# Design review of a nanobody against a Desulfonatronum structural protein

The target was a structural protein from Desulfonatronum sp. SC1, or possibly one domain of it.

Target sequence: MHQNNTDGIFEQFSTFEYGLRAMIKQVKTDIDKGHNSIAKLISKYAPSKENTTENYIKYVAAQTGIDRNAGLVSTKTALRNLIKAMVRFENGQNYPVSDKQFEEAYKLL

Starting nanobody, numbered sequentially along the chain: EVQLVESGGGLVQPGGSLRLSCAASGFSLSIAAMSWVRQAPGKGLEWVSYISGIVGITNYADSVKGRFTISRDNSKNTLYLQMNSLRAEDTASYYCARVDSVTGRALVWGQGTLVTVSS

Here is the predicted structure of the unmutated complex.
Amino acid sequence: MHQNNTDGIFEQFSTFEYGLRAMIKQVKTDIDKGHNSIAKLISKYAPSKENTTENYIKYVAAQTGIDRNAGLVSTKTALRNLIKAMVRFENGQNYPVSDKQFEEAYKLL
Amino acid sequence: EVQLVESGGGLVQPGGSLRLSCAASGFSLSIAAMSWVRQAPGKGLEWVSYISGIVGITNYADSVKGRFTISRDNSKNTLYLQMNSLRAEDTASYYCARVDSVTGRALVWGQGTLVTVSS
Repeated sequence: MHQNNTDGIFEQFSTFEYGLRAMIKQVKTDIDKGHNSIAKLISKYAPSKENTTENYIKYVAAQTGIDRNAGLVSTKTALRNLIKAMVRFENGQNYPVSDKQFEEAYKLL
Repeated sequence: EVQLVESGGGLVQPGGSLRLSCAASGFSLSIAAMSWVRQAPGKGLEWVSYISGIVGITNYADSVKGRFTISRDNSKNTLYLQMNSLRAEDTASYYCARVDSVTGRALVWGQGTLVTVSS
């Protein structure tokens, strides 16, 4: 359905900062609880046998430059890089999260 | 090819229930942020519900909280909207959409399924 312009929908979806904020909060919490590698973290969210989980892990590791089994920290900078990689995989490469969007969501933690 | 196909709409009496389905192909629903959006006859689009990508966080418009439930079955690559306690004002065409998880902007739309709530 190409006729629907999303600009008005964006206003109706005023929860977008809540969505990103909620994602940041959940990811930070899970790292702090011990799901503290890319492999552990992504496997917690998608523990199924799907090839998508493996591709997700590989993509995020490649995008961040962090080995999939290396320990993650939950600092603001580390979370920004991790979340940007996750969103890029989920949305596709053409729809990145900006630093400004991340900053606004992080302030709401 | 990325496609979303809704089904499950129909005529229902006030207070009734319906379950809408949205079958996805060409991408994995387990990692995609998705929304249900509705359009009442002659009206604009209204956001109804959202589920985030891999993390699975859900949210609802105030007008449907407590009555509607968004869910997905990753093994069937299908998104659902369970609609309970339906009211006449819920009459609309219901669309599922793959959305940008940050902005909520629709990236891919389904064709819609009509729900009519009428005595």

All structures and binding effects described here were predicted by a model, and none was measured experimentally.

Design 1. Serine 28 in the binder's CDR1, which grazed target Glu50 and Thr52, was mutated to valine. Predicted binding was greatly reduced, and the starting sequence remained the working design. The model could not place the variant with confidence, a result that such faint original contacts did not explain.

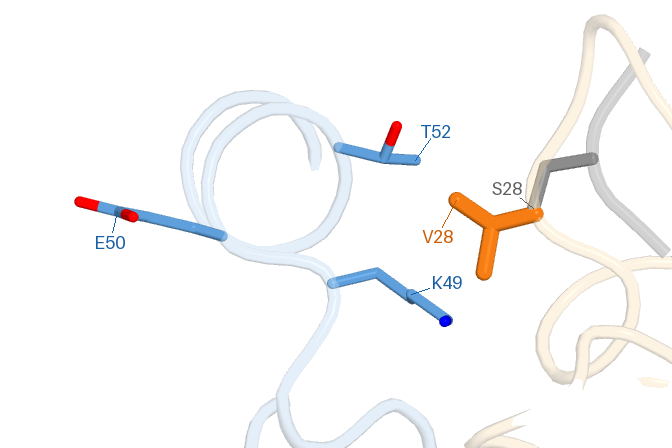
Serine 28 to valine near target Lys49, Glu50 and Thr52, with the old side chain gray, the new one orange and target residues blue. Each close-up shows one of several predicted models, with close polar atoms joined by dashes; some don't hold up in repeat predictions, and the text doesn't count them.

Design 2. Arginine 98 in CDR3 was changed to leucine, replacing a side chain that hydrogen-bonded to the backbone of target Glu90. The modelled interaction got much weaker, and the mutation was dropped. No reliable pose emerged, possibly because a branched hydrocarbon suited this polar spot poorly.

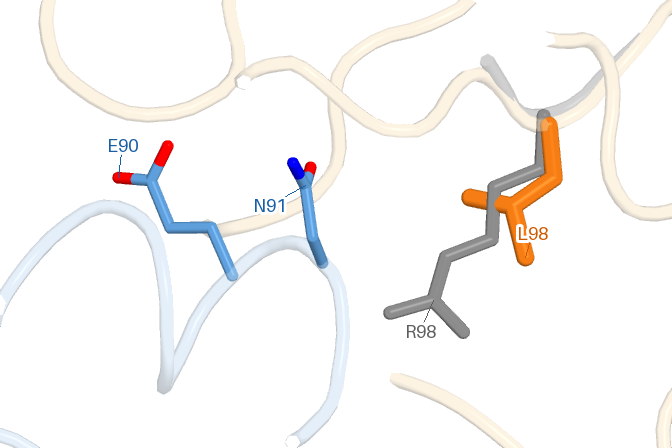
Arginine 98 to leucine, overlaid on the earlier pose beside target Glu90 and Asn91.

Design 3. Isoleucine 54 in CDR2 became arginine. The isoleucine had packed against target Tyr45, Ala46, Tyr56 and Glu90, and its backbone had hydrogen-bonded to Glu90. By the model, this variant was far less likely to bind, so it was set aside. Its placement was uncertain; a long, charged side chain probably fitted badly between the two tyrosines.

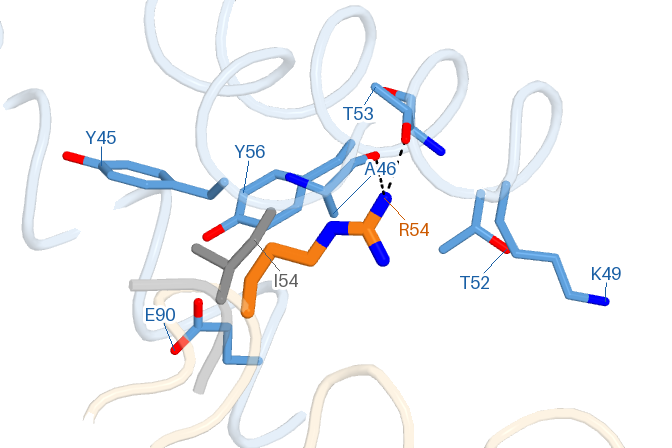
Isoleucine 54 to arginine among target Tyr45, Ala46, Tyr56 and Glu90.

Design 4. Valine 55 in CDR2, which rested against target Met23, Gln26 and Tyr45, was mutated to isoleucine. Predicted binding improved, and this became the working design. Isoleucine touched the same three residues, so its extra carbon probably filled the largely hydrophobic pocket more snugly.

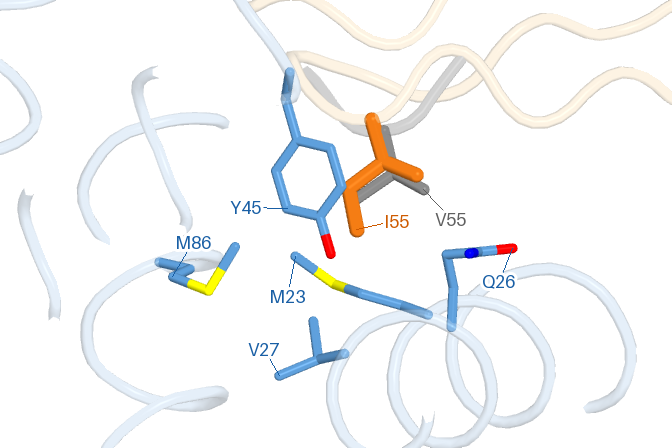
Valine 55 to isoleucine beside target Met23, Gln26 and Tyr45.

Design 5. Isoleucine 55, in contact with target Met23, Gln26 and Tyr45, was changed to tryptophan. The modelled interaction weakened sharply, and isoleucine stayed. The model found no convincing arrangement, which suggested that the pocket had room for one more carbon but not for a rigid double ring.

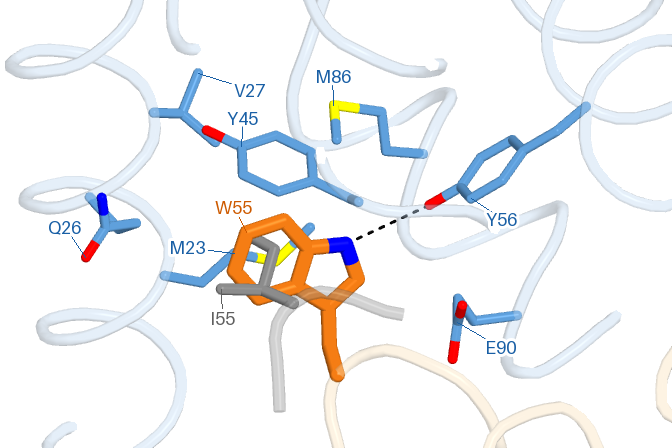
Isoleucine 55 to tryptophan among target Met23, Gln26, Tyr45 and Tyr56.

Design 6. Aspartate 100 in CDR3, which hydrogen-bonded to target Asn91, was replaced with threonine. The modelled interaction got stronger, and the working design now carried both Ile55 and Thr100. Threonine packed against target Asn91 and Tyr95 in place of that bond. Nearby, binder Ser101 gained a hydrogen bond to target Glu90, while binder Val102 and Arg105 picked up contacts with target Gly19 and Tyr95, respectively. Removing a negative charge near Glu90 and adding a methyl group may have let the loop settle closer.

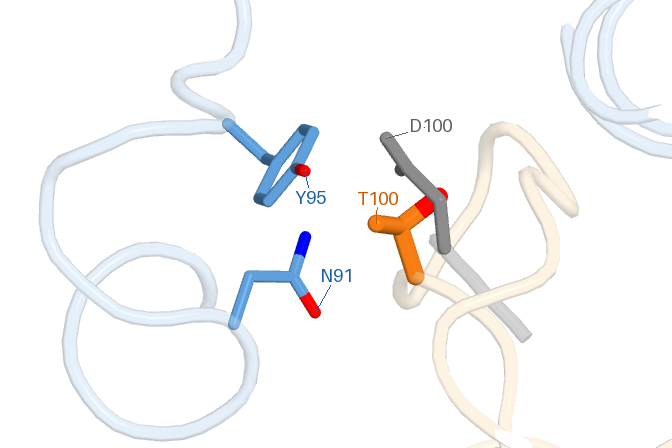
Aspartate 100 to threonine next to target Asn91 and Tyr95.

Design 7. The mutation of serine 28 to valine was repeated in the new working design, where the serine only brushed target Thr52. Predicted binding was essentially unchanged, and serine was kept. Valine packed against Thr52. The contrast with design 1 suggested that the interface with Ile55 and Thr100 better tolerated a change at its edge.

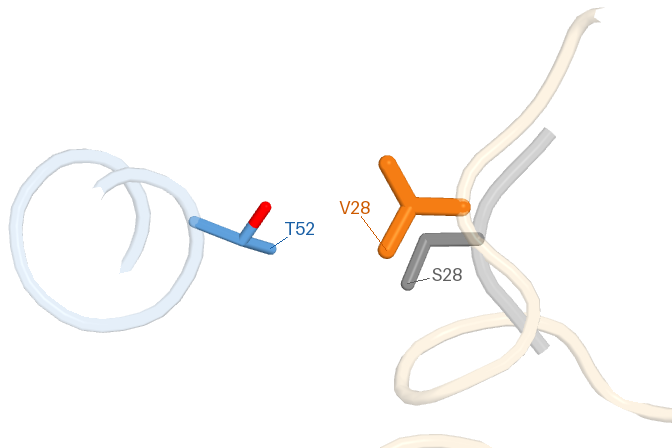
Serine 28 to valine beside target Thr52.

Design 8. Asparagine 59 in CDR2, lying against target Tyr18, was mutated to serine. The variant was about as likely to bind, by the model, and was not adopted. The shorter serine hardly reached Tyr18, implying that this contact contributed little.

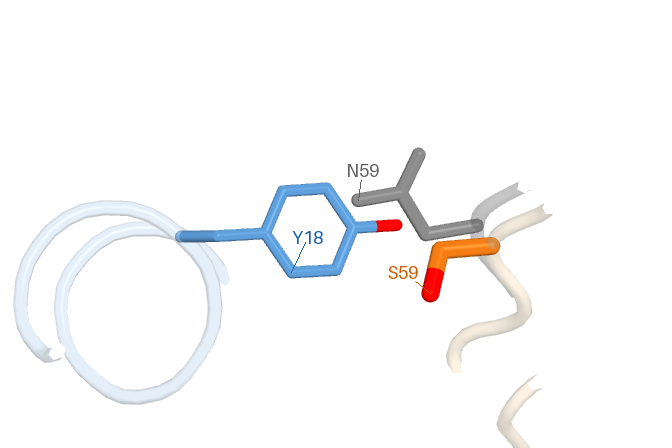
Asparagine 59 to serine near target Tyr18.

Design 9. Isoleucine 55 was changed to lysine at the site formed by target Met23, Gln26 and Tyr45. Predicted binding fell steeply, so isoleucine was retained. No dependable pose was obtained. Burying a charge in this pocket was probably costly, and the variants at position 55 together pointed to a medium-sized aliphatic residue.

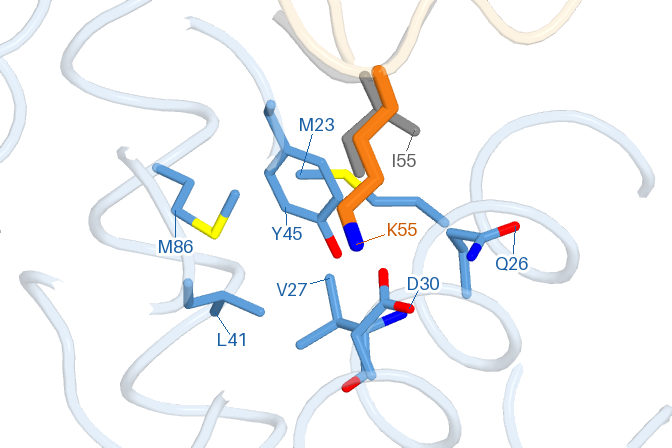
Isoleucine 55 to lysine, overlaid on the earlier pose near target Met23, Gln26, Asp30 and Tyr45.

Design 10. Glycine 53 in CDR2, in marginal contact with target Glu90, became arginine. The model rated the variant much less likely to bind, and it was discarded. Arginine and binder Ser101 both packed against Glu90, but the pose shifted. Binder Ile31 lost its contacts with target Tyr56 and Phe89, and the backbone of binder Ile54 lost its hydrogen bond to Glu90. The added bulk seemed to displace the neighbors, despite the complementary charge.

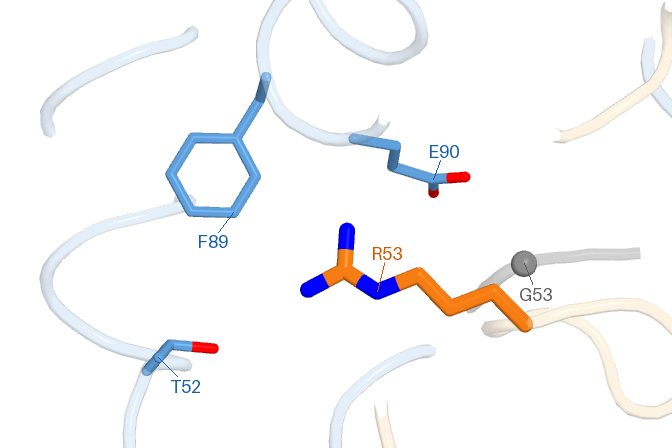
Glycine 53 to arginine near target Thr52, Phe89 and Glu90.

Design 11. Threonine 103 in CDR3 was mutated to leucine. The threonine had lightly touched target Phe10, Glu11, Phe16 and Gln101. The modelled interaction held about level, leaving the working design as it was. Leucine leaned on target Tyr95, perhaps adding little because other CDR3 residues already covered that ring.

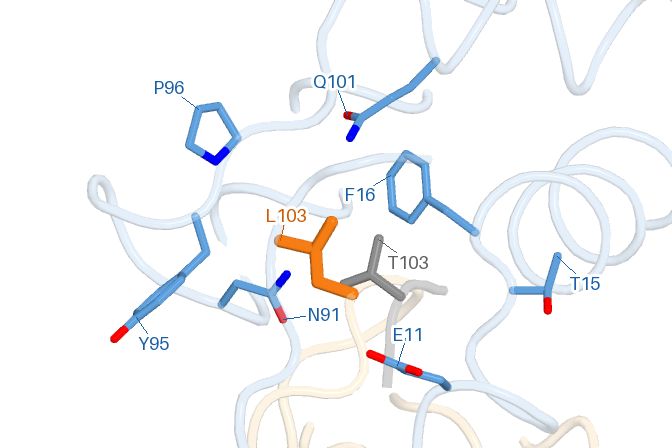
Threonine 103 to leucine near target Glu11, Phe16, Tyr95 and Gln101.

Design 12. Glycine 104 in CDR3, which skimmed target Phe10 and Glu11, was replaced with aspartate. Predicted binding was sharply reduced, and glycine stayed. Aspartate hydrogen-bonded to target Gln101, but the binder moved and its Arg98 lost the bond to the target's Glu90 backbone. The loop may have needed glycine's flexibility, or the new charge may have been repelled by Glu11.

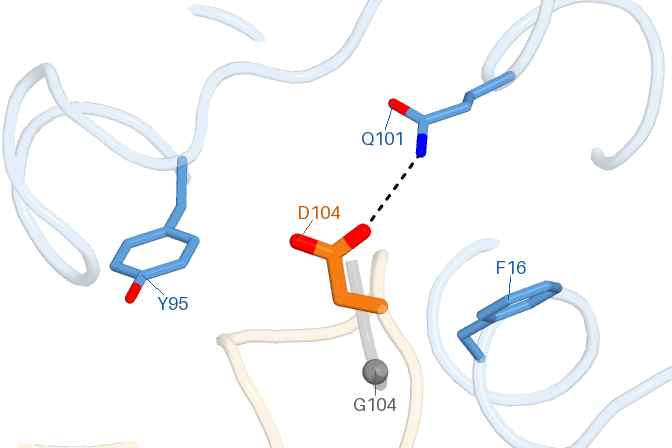
Glycine 104 to aspartate, with the earlier binder overlaid on the new pose, near target Phe16, Tyr95 and Gln101.

Design 13. Serine 101 in CDR3 was changed to arginine. The serine had hydrogen-bonded to target Glu90 and, through its backbone, to Asn91. The modelled interaction became far weaker, and the mutation was not kept. The complex could not be modelled confidently, probably because arginine was too large for a space where a small hydroxyl had fitted.

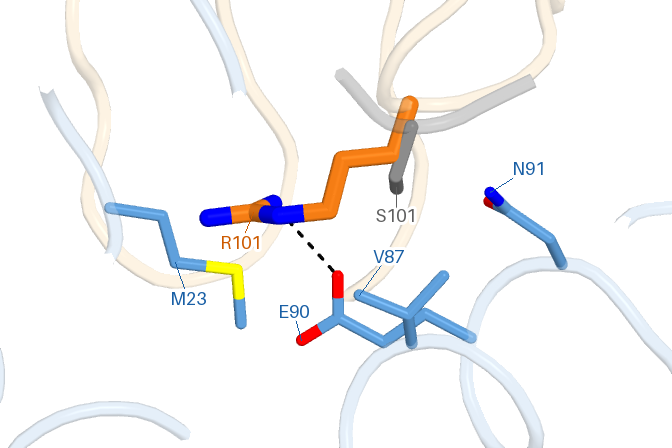
Serine 101 to arginine among target Met23, Val87, Glu90 and Asn91.

Design 14. Isoleucine 57 in CDR2, which sat against target Ala22, was mutated to methionine. There was no appreciable change in predicted binding, and isoleucine remained. Methionine reached target Ala22, Met23 and Gln26, while binder Ile55 lost its contact with Gln26, so the gain and loss may have cancelled.

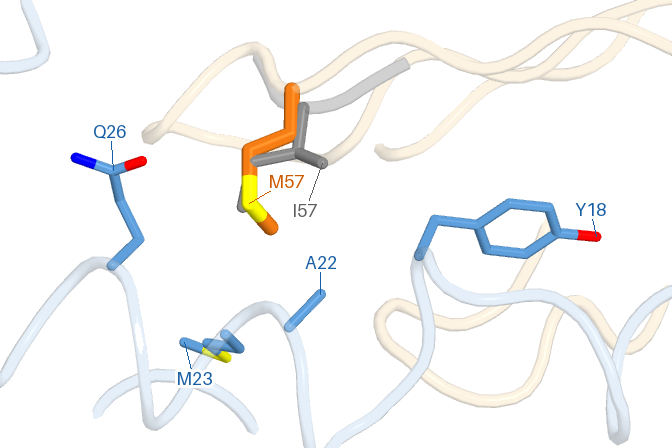
Isoleucine 57 to methionine along target Tyr18, Ala22, Met23 and Gln26.

Design 15. Serine 28, at the fringe of target Thr52, became histidine. By the model, binding was neither more nor less likely, and the working design stood. Histidine both packed against Thr52 and hydrogen-bonded to it, but these peripheral contacts apparently counted for little, as in design 7.

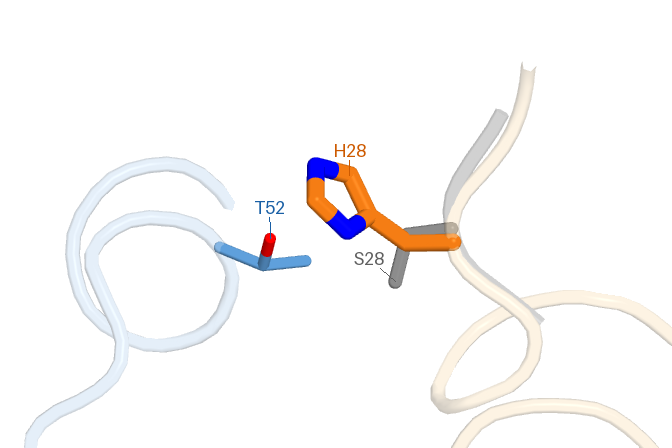
Serine 28 to histidine beside target Thr52.

Design 16. Arginine 98, hydrogen-bonded to the backbone of target Glu90, was changed to lysine. Predicted binding stayed about the same, and arginine was retained. Lysine made no persistent target contact, so the bond appeared dispensable here. Leucine in design 2 may instead have suffered from its shape or lack of charge, although it was tested in the starting sequence.

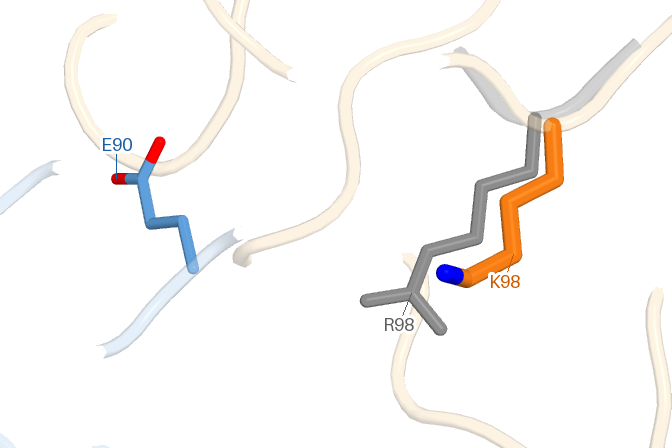
Arginine 98 to lysine near target Glu90.

Design 17. Isoleucine 57, packed against target Ala22, was mutated to valine. The modelled interaction got weaker, and the mutation was dropped. Valine scarcely touched Ala22, suggesting that this position needed the reach that isoleucine and methionine both had.

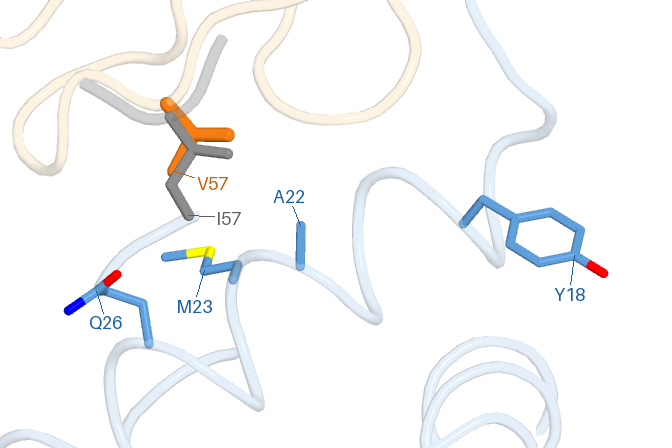
Isoleucine 57 to valine near target Tyr18, Ala22, Met23 and Gln26.

The best overall was design 6, which combined valine 55 to isoleucine with aspartate 100 to threonine. Its predicted binding was greatly improved over the start, though the model was only moderately confident in the interface.

Final sequence: EVQLVESGGGLVQPGGSLRLSCAASGFSLSIAAMSWVRQAPGKGLEWVSYISGIIGITNYADSVKGRFTISRDNSKNTLYLQMNSLRAEDTASYYCARVTSVTGRALVWGQGTLVTVSS

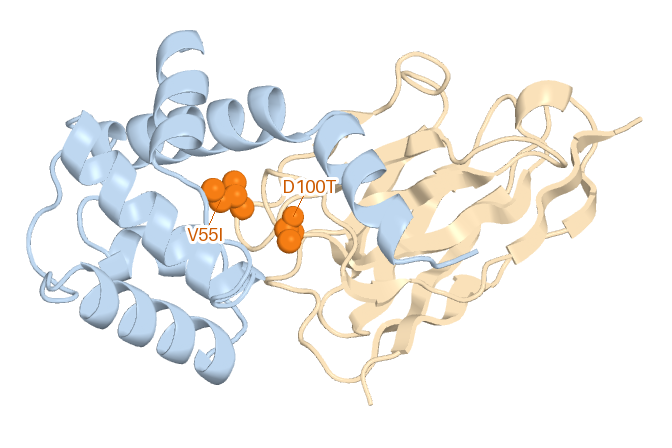
The whole final complex, with the target pale blue, the binder pale orange and the side chains that differ from the start as orange spheres.

Against this target, the predictions favored aliphatic side chains of the right size in CDR2: Ile54 against target Tyr45, Ala46 and Tyr56; Ile55 against Met23, Gln26 and Tyr45; and isoleucine or methionine at 57 to reach Ala22. In CDR3, they favored small, neutral, polar residues around target Glu90 and Asn91, namely Thr100 and Ser101, with arginine or lysine at 98.

Other modelled contacts were never varied. These included binder Ile31 with target Thr52, Tyr56 and Phe89, binder Val102 with Gly19 and Leu20, a salt bridge from binder Arg105 to Asp7, and framework packing against target Met1, Phe10 and Phe13. Changes at binder positions 28, 59 and 103 brought no predicted gain.

The predictions argued against arginine at 54 or 101, lysine or tryptophan at 55, valine at 57 and leucine at 98. They also favored keeping Gly53 and Gly104, where larger, charged replacements made new contacts but shifted the whole pose.